# Substitutions in a minibinder against Rothia kristinae thymidylate kinase

A helical tyrosine, offering both an aromatic face and a hydrogen-bonding hydroxyl, marks the site on thymidylate kinase from Rothia kristinae against which this 91-residue minibinder is modelled. No experiment stands behind the structures or binding outcomes described here; all are computed predictions.

Target sequence: MPGIFLVFEGGDGGGKSTQARLLAQRLQTAGADVVLTREPGGTAIGERIRELLLDPGHGEVDARAEALLYAAARAAHARQTIRPALARGAVVICDRYLDSSAAYQGAGRGLGEQTIADLSRWATEDLRPDLTLFLQVPDDDARARLVARGAAPDRLEAEPDAFRARTAAAFRALAARGGSRQPVDGRGQVAEVAARIDAVIGEHLPRLGSLLSGGAAPKARS

Starting binder: MLRNKKEQKYLEKLLDKIMDTYVKYKKNGGKEKYKKKLDKLIIKFKNITEFFDYMGVMYVARGRASELVKKSPENYEYIKEINFYLLRLIE

This is the structural model for those sequences.
Amino acid sequence: MPGIFLVFEGGDGGGKSTQARLLAQRLQTAGADVVLTREPGGTAIGERIRELLLDPGHGEVDARAEALLYAAARAAHARQTIRPALARGAVVICDRYLDSSAAYQGAGRGLGEQTIADLSRWATEDLRPDLTLFLQVPDDDARARLVARGAAPDRLEAEPDAFRARTAAAFRALAARGGSRQPVDGRGQVAEVAARIDAVIGEHLPRLGSLLSGGAAPKARS
Amino acid sequence: MLRNKKEQKYLEKLLDKIMDTYVKYKKNGGKEKYKKKLDKLIIKFKNITEFFDYMGVMYVARGRASELVKKSPENYEYIKEINFYLLRLIE
Repeated sequence: MPGIFLVFEGGDGGGKSTQARLLAQRLQTAGADVVLTREPGGTAIGERIRELLLDPGHGEVDARAEALLYAAARAAHARQTIRPALARGAVVICDRYLDSSAAYQGAGRGLGEQTIADLSRWATEDLRPDLTLFLQVPDDDARARLVARGAAPDRLEAEPDAFRARTAAAFRALAARGGSRQPVDGRGQVAEVAARIDAVIGEHLPRLGSLLSGGAAPKARS
Repeated sequence: MLRNKKEQKYLEKLLDKIMDTYVKYKKNGGKEKYKKKLDKLIIKFKNITEFFDYMGVMYVARGRASELVKKSPENYEYIKEINFYLLRLIE
């Protein structure tokens, strides 16, 4: 069986890491060899690069330096973790990949989405996901969740942060391209979102869809 | 649309409280009162950041951590630890 490369993308509010972990569990239960990973990270050098990016001792990090550090972590991740797993027929589930950099560094930091896409293509030797799932929570639903938790509605009336606006628009535009990039409605309960994920997988990756349909349901956990 | 600055200020104050409480927790041998306060603050952090963009939170958290390290360089390792933990928590 050839390996399959799945990516979870999008801003916050969709539960990407939760859904990636649960999908990994469902596929493992169905007998697949699964590698669950994330960016930045997934290699020894990538975890050190993440530490550099987050270290408060360095002050502000230049936007170009930041983009290059993410690309360096991605290059190592592609070569040392993702490609070997795919070569042995594993299903790789990656929490964030090159579309995160296009959105955050390209659009959000203002470096240019195409420039960052080109950098990522070079860094990964054009390693492309078979399917990228963009978990989406519309702004109106985010407002409703905030109100239901008793938080002040002031967030919903705020002037948009330009970084957040550019990033959100970039993720929406990437998801709207279709093909290997697919939006998923992230609203509702964890199980409802998981079912939507499985439906999109079934539509685009029939062999995984068959595993998810024919395999045992994930066991309930206490 | 004035609320972005208010939300950022709220997050900044919350992060400052978490980092200060974590430093006190570590310097006082893990006293239960600091652990209980820290746990409540981390729950607030998870709840509010569910609606915030990860990279936006990362930039604010790193910035606040950097300012606190400048103010109290002796707390660098503790501030680094809690900053890494909070950001890993919401990735």

That tyrosine, target Tyr104, meets binder Asp53 and Met55. Further along, the binder's third and fourth helices gather around target Leu54, Asp55 and Pro56, and its terminal Glu91 pairs with target Arg38 and Arg50. Each candidate is built on and compared with the baseline, the best design so far.

## R3K and L87Y

This variant is predicted to bind more weakly than the starting baseline and is set aside. Binder Arg3 has no stable partner, and Lys3 only grazes target Glu159. In the fourth helix, Tyr87 keeps leucine's contact with target Leu54 and adds a hydrogen bond to its backbone. However, the pose shifts, binder Asn83 loses its own bond to that backbone, and binder Tyr59 loses its bond to target Glu66. The larger ring may be hard to accommodate, though this pair alone cannot establish that.

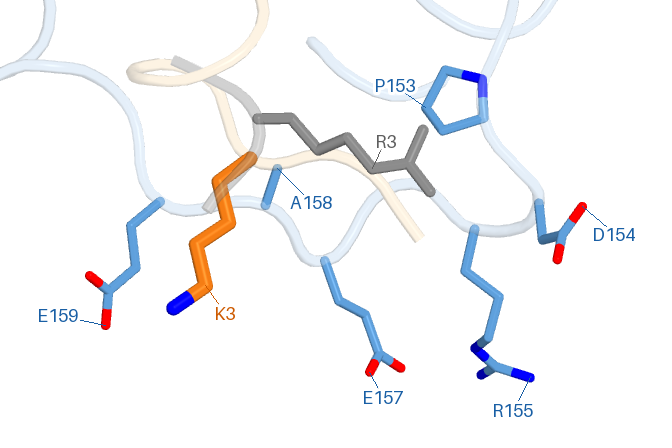
R3K near target Glu157, Ala158 and Glu159, with the old side chain gray, the new one orange and target residues blue. In every panel, a dashed line is a polar contact in that particular model; the text follows the consensus of the predictions, so the two can differ.

## F52D and D53Y

Relative to the baseline, these loop substitutions are predicted to strongly disfavor complex formation, and neither is kept. Binder Phe52 only brushes target Asp12, whereas Asp52 forms a salt bridge with target Lys16 and a backbone hydrogen bond with Gly13. Binder Tyr53 rests against target Asp12 and Gly13, giving up aspartate's hydrogen bond to Tyr104. The binder moves and its Met55 leaves target Tyr70, so the new contacts plausibly come at the expense of a better seating.

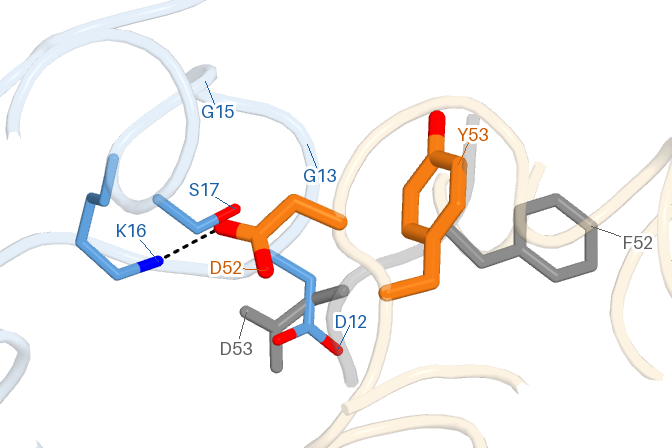
F52D and D53Y near target Asp12, Gly13 and Lys16, with the old binder laid onto the new pose.

## E50D

E50D is computed to be affinity-lowering, so the baseline stands. Glu50, in the binder's second helix, makes only glancing contact with target Gly13, while the shorter Asp50 lies against target Arg149 and forms a salt bridge. That apparent gain does not explain the result.

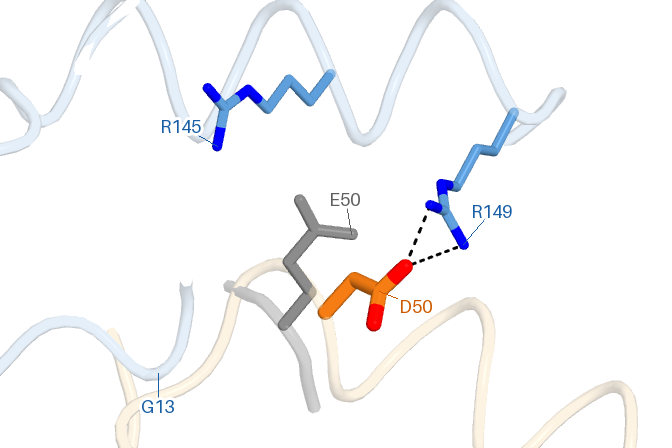
E50D with target Gly13, Arg145 and Arg149.

## R3K and A65S

This variant is expected to bind far less tightly than the baseline and is dropped. Binder Lys3 gains a salt bridge with target Asp139, and Ser65, in the third helix, touches target Pro56 as alanine does. Elsewhere, binder Arg62 leaves target Leu54, and binder Arg88 loses its salt bridge with target Glu47. A hydroxyl may suit the nonpolar proline ring less well than a methyl does.

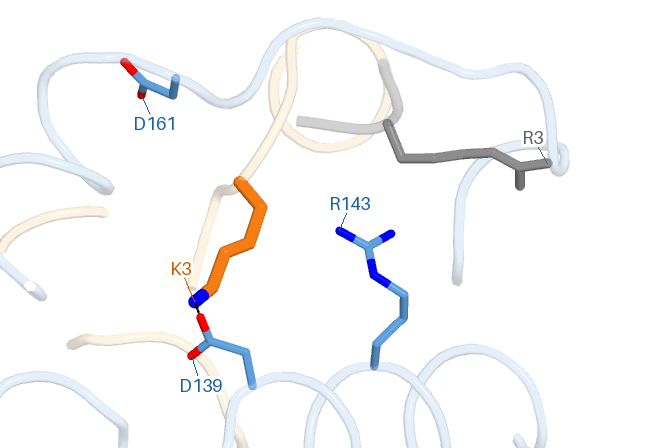
R3K near target Asp139, Arg143 and Asp161, with the old binder laid onto the new pose.

## F52E

The F52E variant and the baseline are predicted to bind about equally, and Phe52 stays. Like phenylalanine, glutamate only skims the target around Asp12, while binder Tyr76 stops resting against target Asp55. Tolerance of such a different side chain suggests that position 52 contributes little, and points toward D53Y as the likelier liability in the earlier pair.

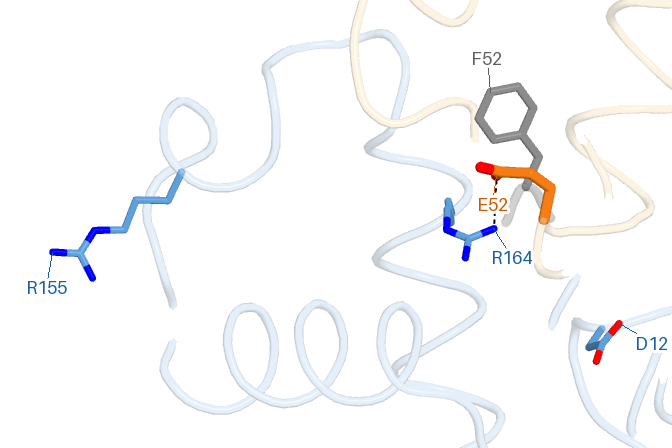
F52E with target Asp12, Arg155 and Arg164.

## R3K

On its own, R3K is predicted to leave complex formation essentially unaffected, and the baseline is retained. Binder Lys3 reaches target Asp139, while binder Lys80 loses its salt bridge with target Asp55. Because R3K is neutral here, the earlier losses probably stem from L87Y and A65S, either alone or in combination with it.

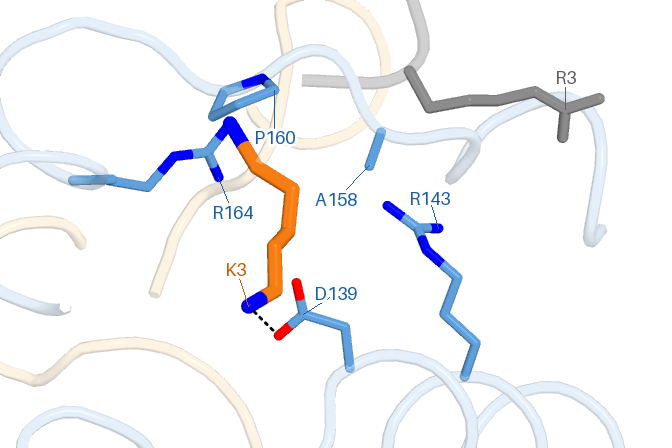
R3K near target Asp139, Arg143 and Arg164, with the old binder laid onto the new pose.

## R62V and E91I

This pair is computed to be strongly affinity-lowering and is discarded. In the baseline, Arg62 in the binder's third helix hydrogen-bonds to the backbone of target Leu53 and lies along Leu54 and Val61, while binder Glu91 bridges target Arg38 and Arg50. The variant cannot be placed reliably, so its contacts are unknown. Neither valine nor isoleucine can reproduce those polar side-chain interactions, a plausible cause that cannot be assigned to either substitution alone.

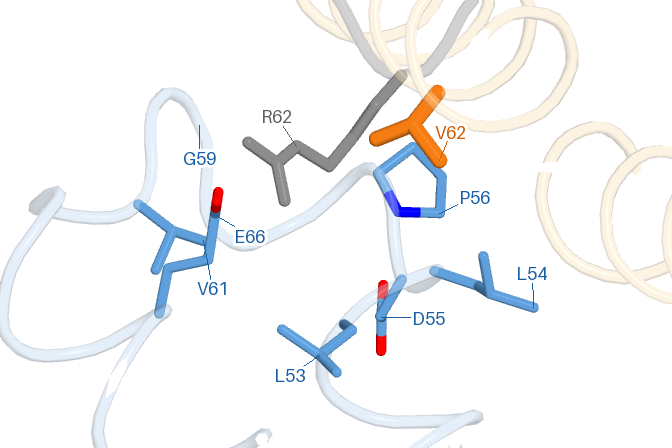
R62V with target Leu53, Leu54, Val61 and Glu66.

## N4M and D53F

This variant is expected to bind much less tightly than the baseline, which stays. Binder Met4 loses asparagine's faint contacts with target Ala158 and Asp161. Binder Phe53 removes a negative charge close to target Asp12, but also loses the hydrogen bond and packing with Tyr104. Both candidates with an aromatic residue at position 53 fare badly, suggesting that the aspartate matters, although neither isolates it.

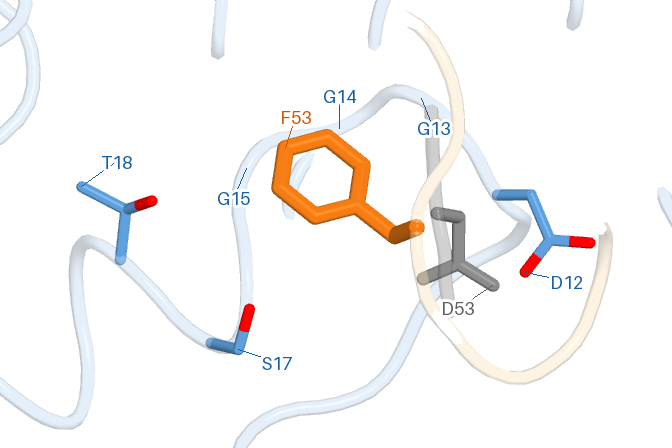
D53F near target Asp12, Gly13 and Ser17, with the old binder laid onto the new pose.

## G56A

The G56A variant is predicted to bind more tightly and becomes the baseline. Neither glycine nor alanine at this position in the binder's third helix holds a persistent target contact in this comparison, so contacts do not account for the gain. Alanine favors helical structure more than glycine does, and may steady the segment carrying binder Met55 and Tyr59.

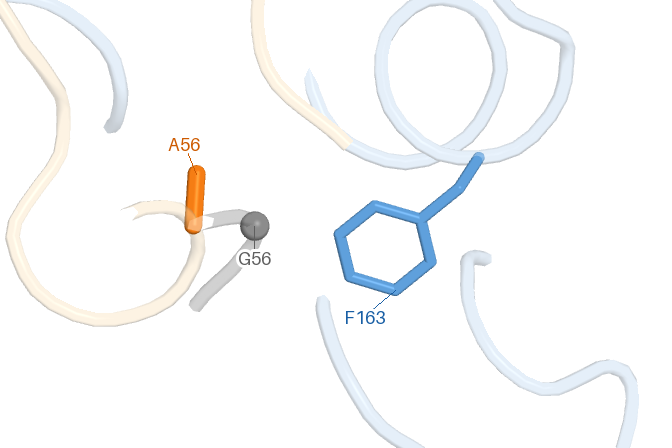
G56A with target Phe163.

## R3P and Y25I

Relative to the baseline, R3P with Y25I is predicted to favor complex formation, and both are carried forward. Binder Arg3 only brushes target Glu159 and Asp161, whereas Pro3 sits against Arg164. Binder Met1 also settles onto target Ala142 and Arg143, and the backbone of binder Leu2 hydrogen-bonds to that arginine. Proline's restricted backbone may organize the N-terminal loop. Position 25, in the first helix, has no lasting target contact either way, but an indirect contribution remains possible.

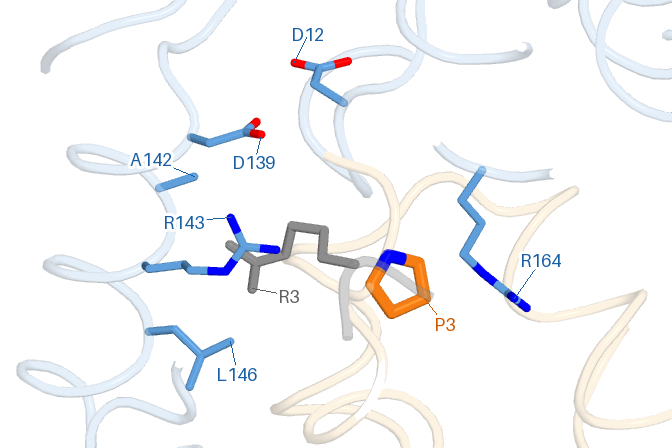
R3P with target Ala142, Arg143 and Arg164.

## N47E

N47E is computed to be affinity-preserving and is not adopted. Both side chains at this position in the binder's second helix only graze target Ala151, so the added charge appears to find no partner.

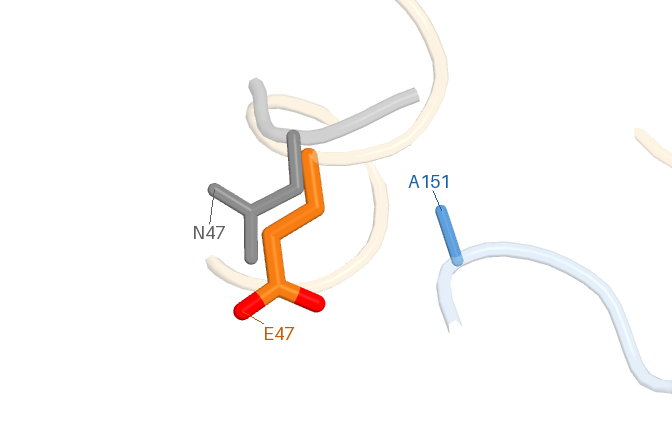
N47E with target Ala151.

## K71E

The K71E variant is expected to bind far less tightly than the baseline, so Lys71 remains. Neither residue at this third-helix position steadily engages the target. Near the N-terminus, binder Lys6 exchanges contacts with target Leu156, Glu157 and Ala158 for Glu159, and binder Gln8 bonds to target Asp161. The charge reversal may act through the binder's fold or longer-range electrostatics, but local contacts offer no explanation.

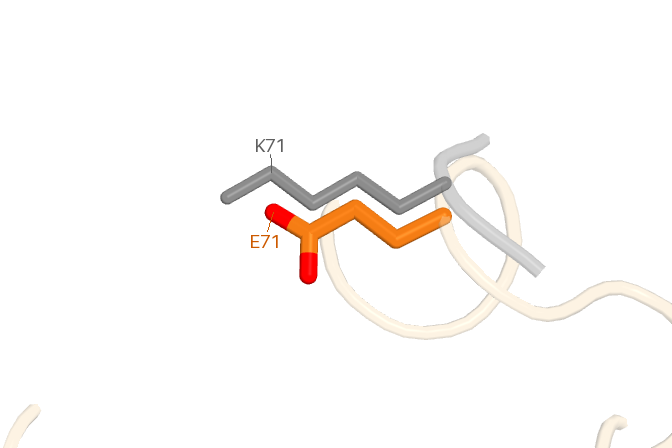
K71E, with no target residue close enough to be drawn.

## Y54N and L87M

This variant is predicted to bind more tightly than the baseline and replaces it. In the binder's third helix, Asn54 hydrogen-bonds to target Arg96, where Tyr54 bonds to Arg50. Binder Met87 preserves leucine's contact with target Leu54, and its flexible chain may fit where a rigid tyrosine fits poorly. The gain comes despite lost packing of binder Arg62 and Ser66 against target Leu54 and Pro56, respectively. Either substitution, or both, could be responsible.

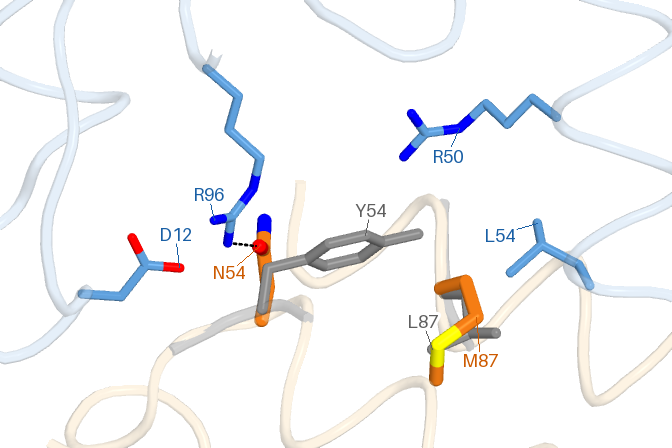
Y54N and L87M with target Arg50, Leu54 and Arg96.

## N4F

Relative to the baseline, N4F is predicted to disfavor complex formation and is not kept. Binder Asn4 now hydrogen-bonds to the backbone of target Leu156 and touches Ala158. Phenylalanine cannot make that side-chain bond and lies against target Asp139 and Arg143 instead, while binder Met1 and Leu2 lose their hold on Arg143. The ring appears to compete with its own neighbors for this surface.

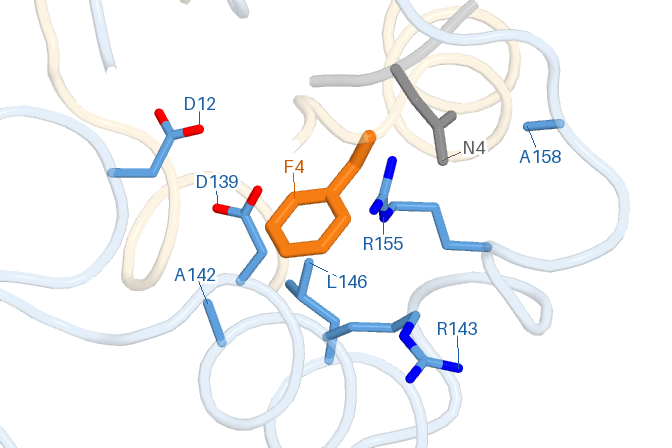
N4F with target Asp139, Arg143 and Ala158.

## L2F and F51D

This pair is computed to be affinity-lowering, leaving the baseline in place. Binder Phe2 retains leucine's contacts and also reaches target Tyr104 and Phe171. In the second helix, binder Phe51 lies across target Arg145, Leu146 and Arg149; Asp51 forms salt bridges with those arginines, but leaves Leu146 and approaches the like-charged Asp12. Binder Asn4 also loses its bond to target Leu156. Lost nonpolar contact and charge repulsion may outweigh the gains, though the larger Phe2 could equally disturb the N-terminal loop.

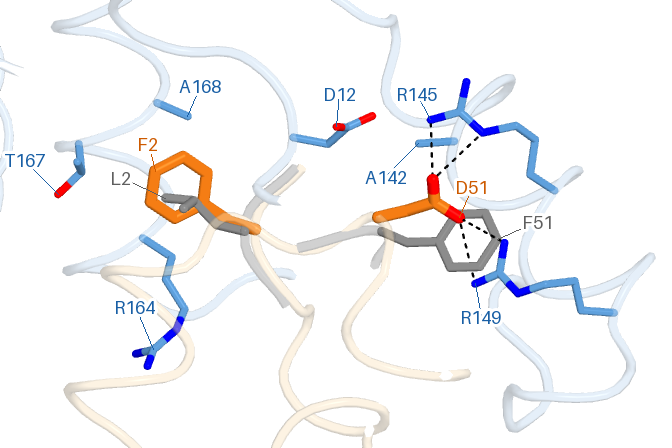
L2F and F51D with target Asp12, Arg145, Arg149 and Arg164.

## P3E and K5Q

This variant is expected to bind much less tightly than the baseline and is dropped. Binder Pro3 rests on target Arg164, while Lys5, in the first helix, touches target Pro160 and Asp161 and shares a backbone hydrogen bond with Glu159. Neither replacement keeps a stable contact. The pose shifts and binder Met1 leaves target Asp139, Ala142 and Arg143, suggesting that the N-terminal segment releases as a unit.

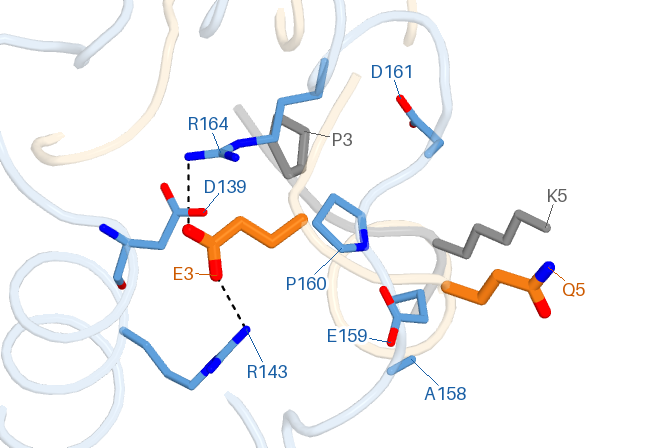
P3E and K5Q with target Glu159, Pro160, Asp161 and Arg164.

## P3K and N83T

This variant is predicted to bind more weakly than the baseline, and neither substitution is kept. Binder Lys3 trades proline's contact with target Arg164 for a light touch on Arg143, and binder Met1 again loses its contacts. In the fourth helix, Thr83 lies against target Leu54 without asparagine's hydrogen bond to its backbone. Both candidates that remove Pro3 dislodge Met1, consistent with an organizing role for proline, although each carries a second substitution.

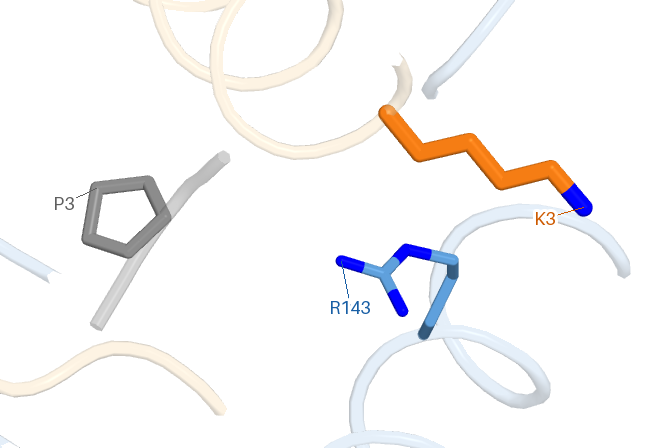
P3K near target Arg143, with the old binder laid onto the new pose.

## The final design: R3P, Y25I, Y54N, G56A and L87M

The best design overall carries these five substitutions. It is predicted to bind far better than the starting design, and its interface is modelled with confidence.

Final binder: MLPNKKEQKYLEKLLDKIMDTYVKIKKNGGKEKYKKKLDKLIIKFKNITEFFDNMAVMYVARGRASELVKKSPENYEYIKEINFYLMRLIE

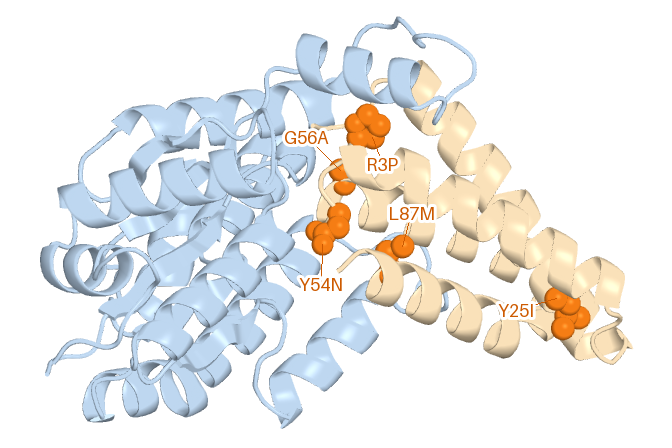
The whole final complex, with the target pale blue, the binder pale orange and side chains that differ from the start as orange spheres.

## What the predictions favor

Around target Tyr104 and Arg96, the predictions favor short polar side chains beside nonpolar packing. Binder Asp53 hydrogen-bonds to the tyrosine and pairs with the arginine, which binder Asn54 also engages. Binder Met55, Ala56 and Tyr59 all lie against Tyr104 in the final model, and G56A is the only gain traced to a single substitution.

Around target Leu54 and Pro56, the favored binder presents nonpolar Met58, Ala65, Val69, Phe84 and Met87, with Arg62, Ser66 and Asn83 supplying hydrogen bonds to the target backbone. An acidic binder residue 91 complements target Arg38 and Arg50, while aromatic Phe51 covers target Leu146 and the neighboring arginines. At the binder's N-terminus, the models favor Pro3, a hydrogen-bonding Asn4 and Lys5, with Met1 and Leu2 held against target Arg143.

The predictions argue against Phe4, Asp50 and Glu71 in the binder, each tested alone. Paired substitutions also caution, less directly, against aromatic residues at 53 or 87, serine at 65, removing Pro3, and replacing both Arg62 and Glu91 with nonpolar residues. Binder positions 47 and 52 tolerate glutamate without benefit. A new salt bridge is no guarantee of better predicted binding, especially when established contacts are lost along the way.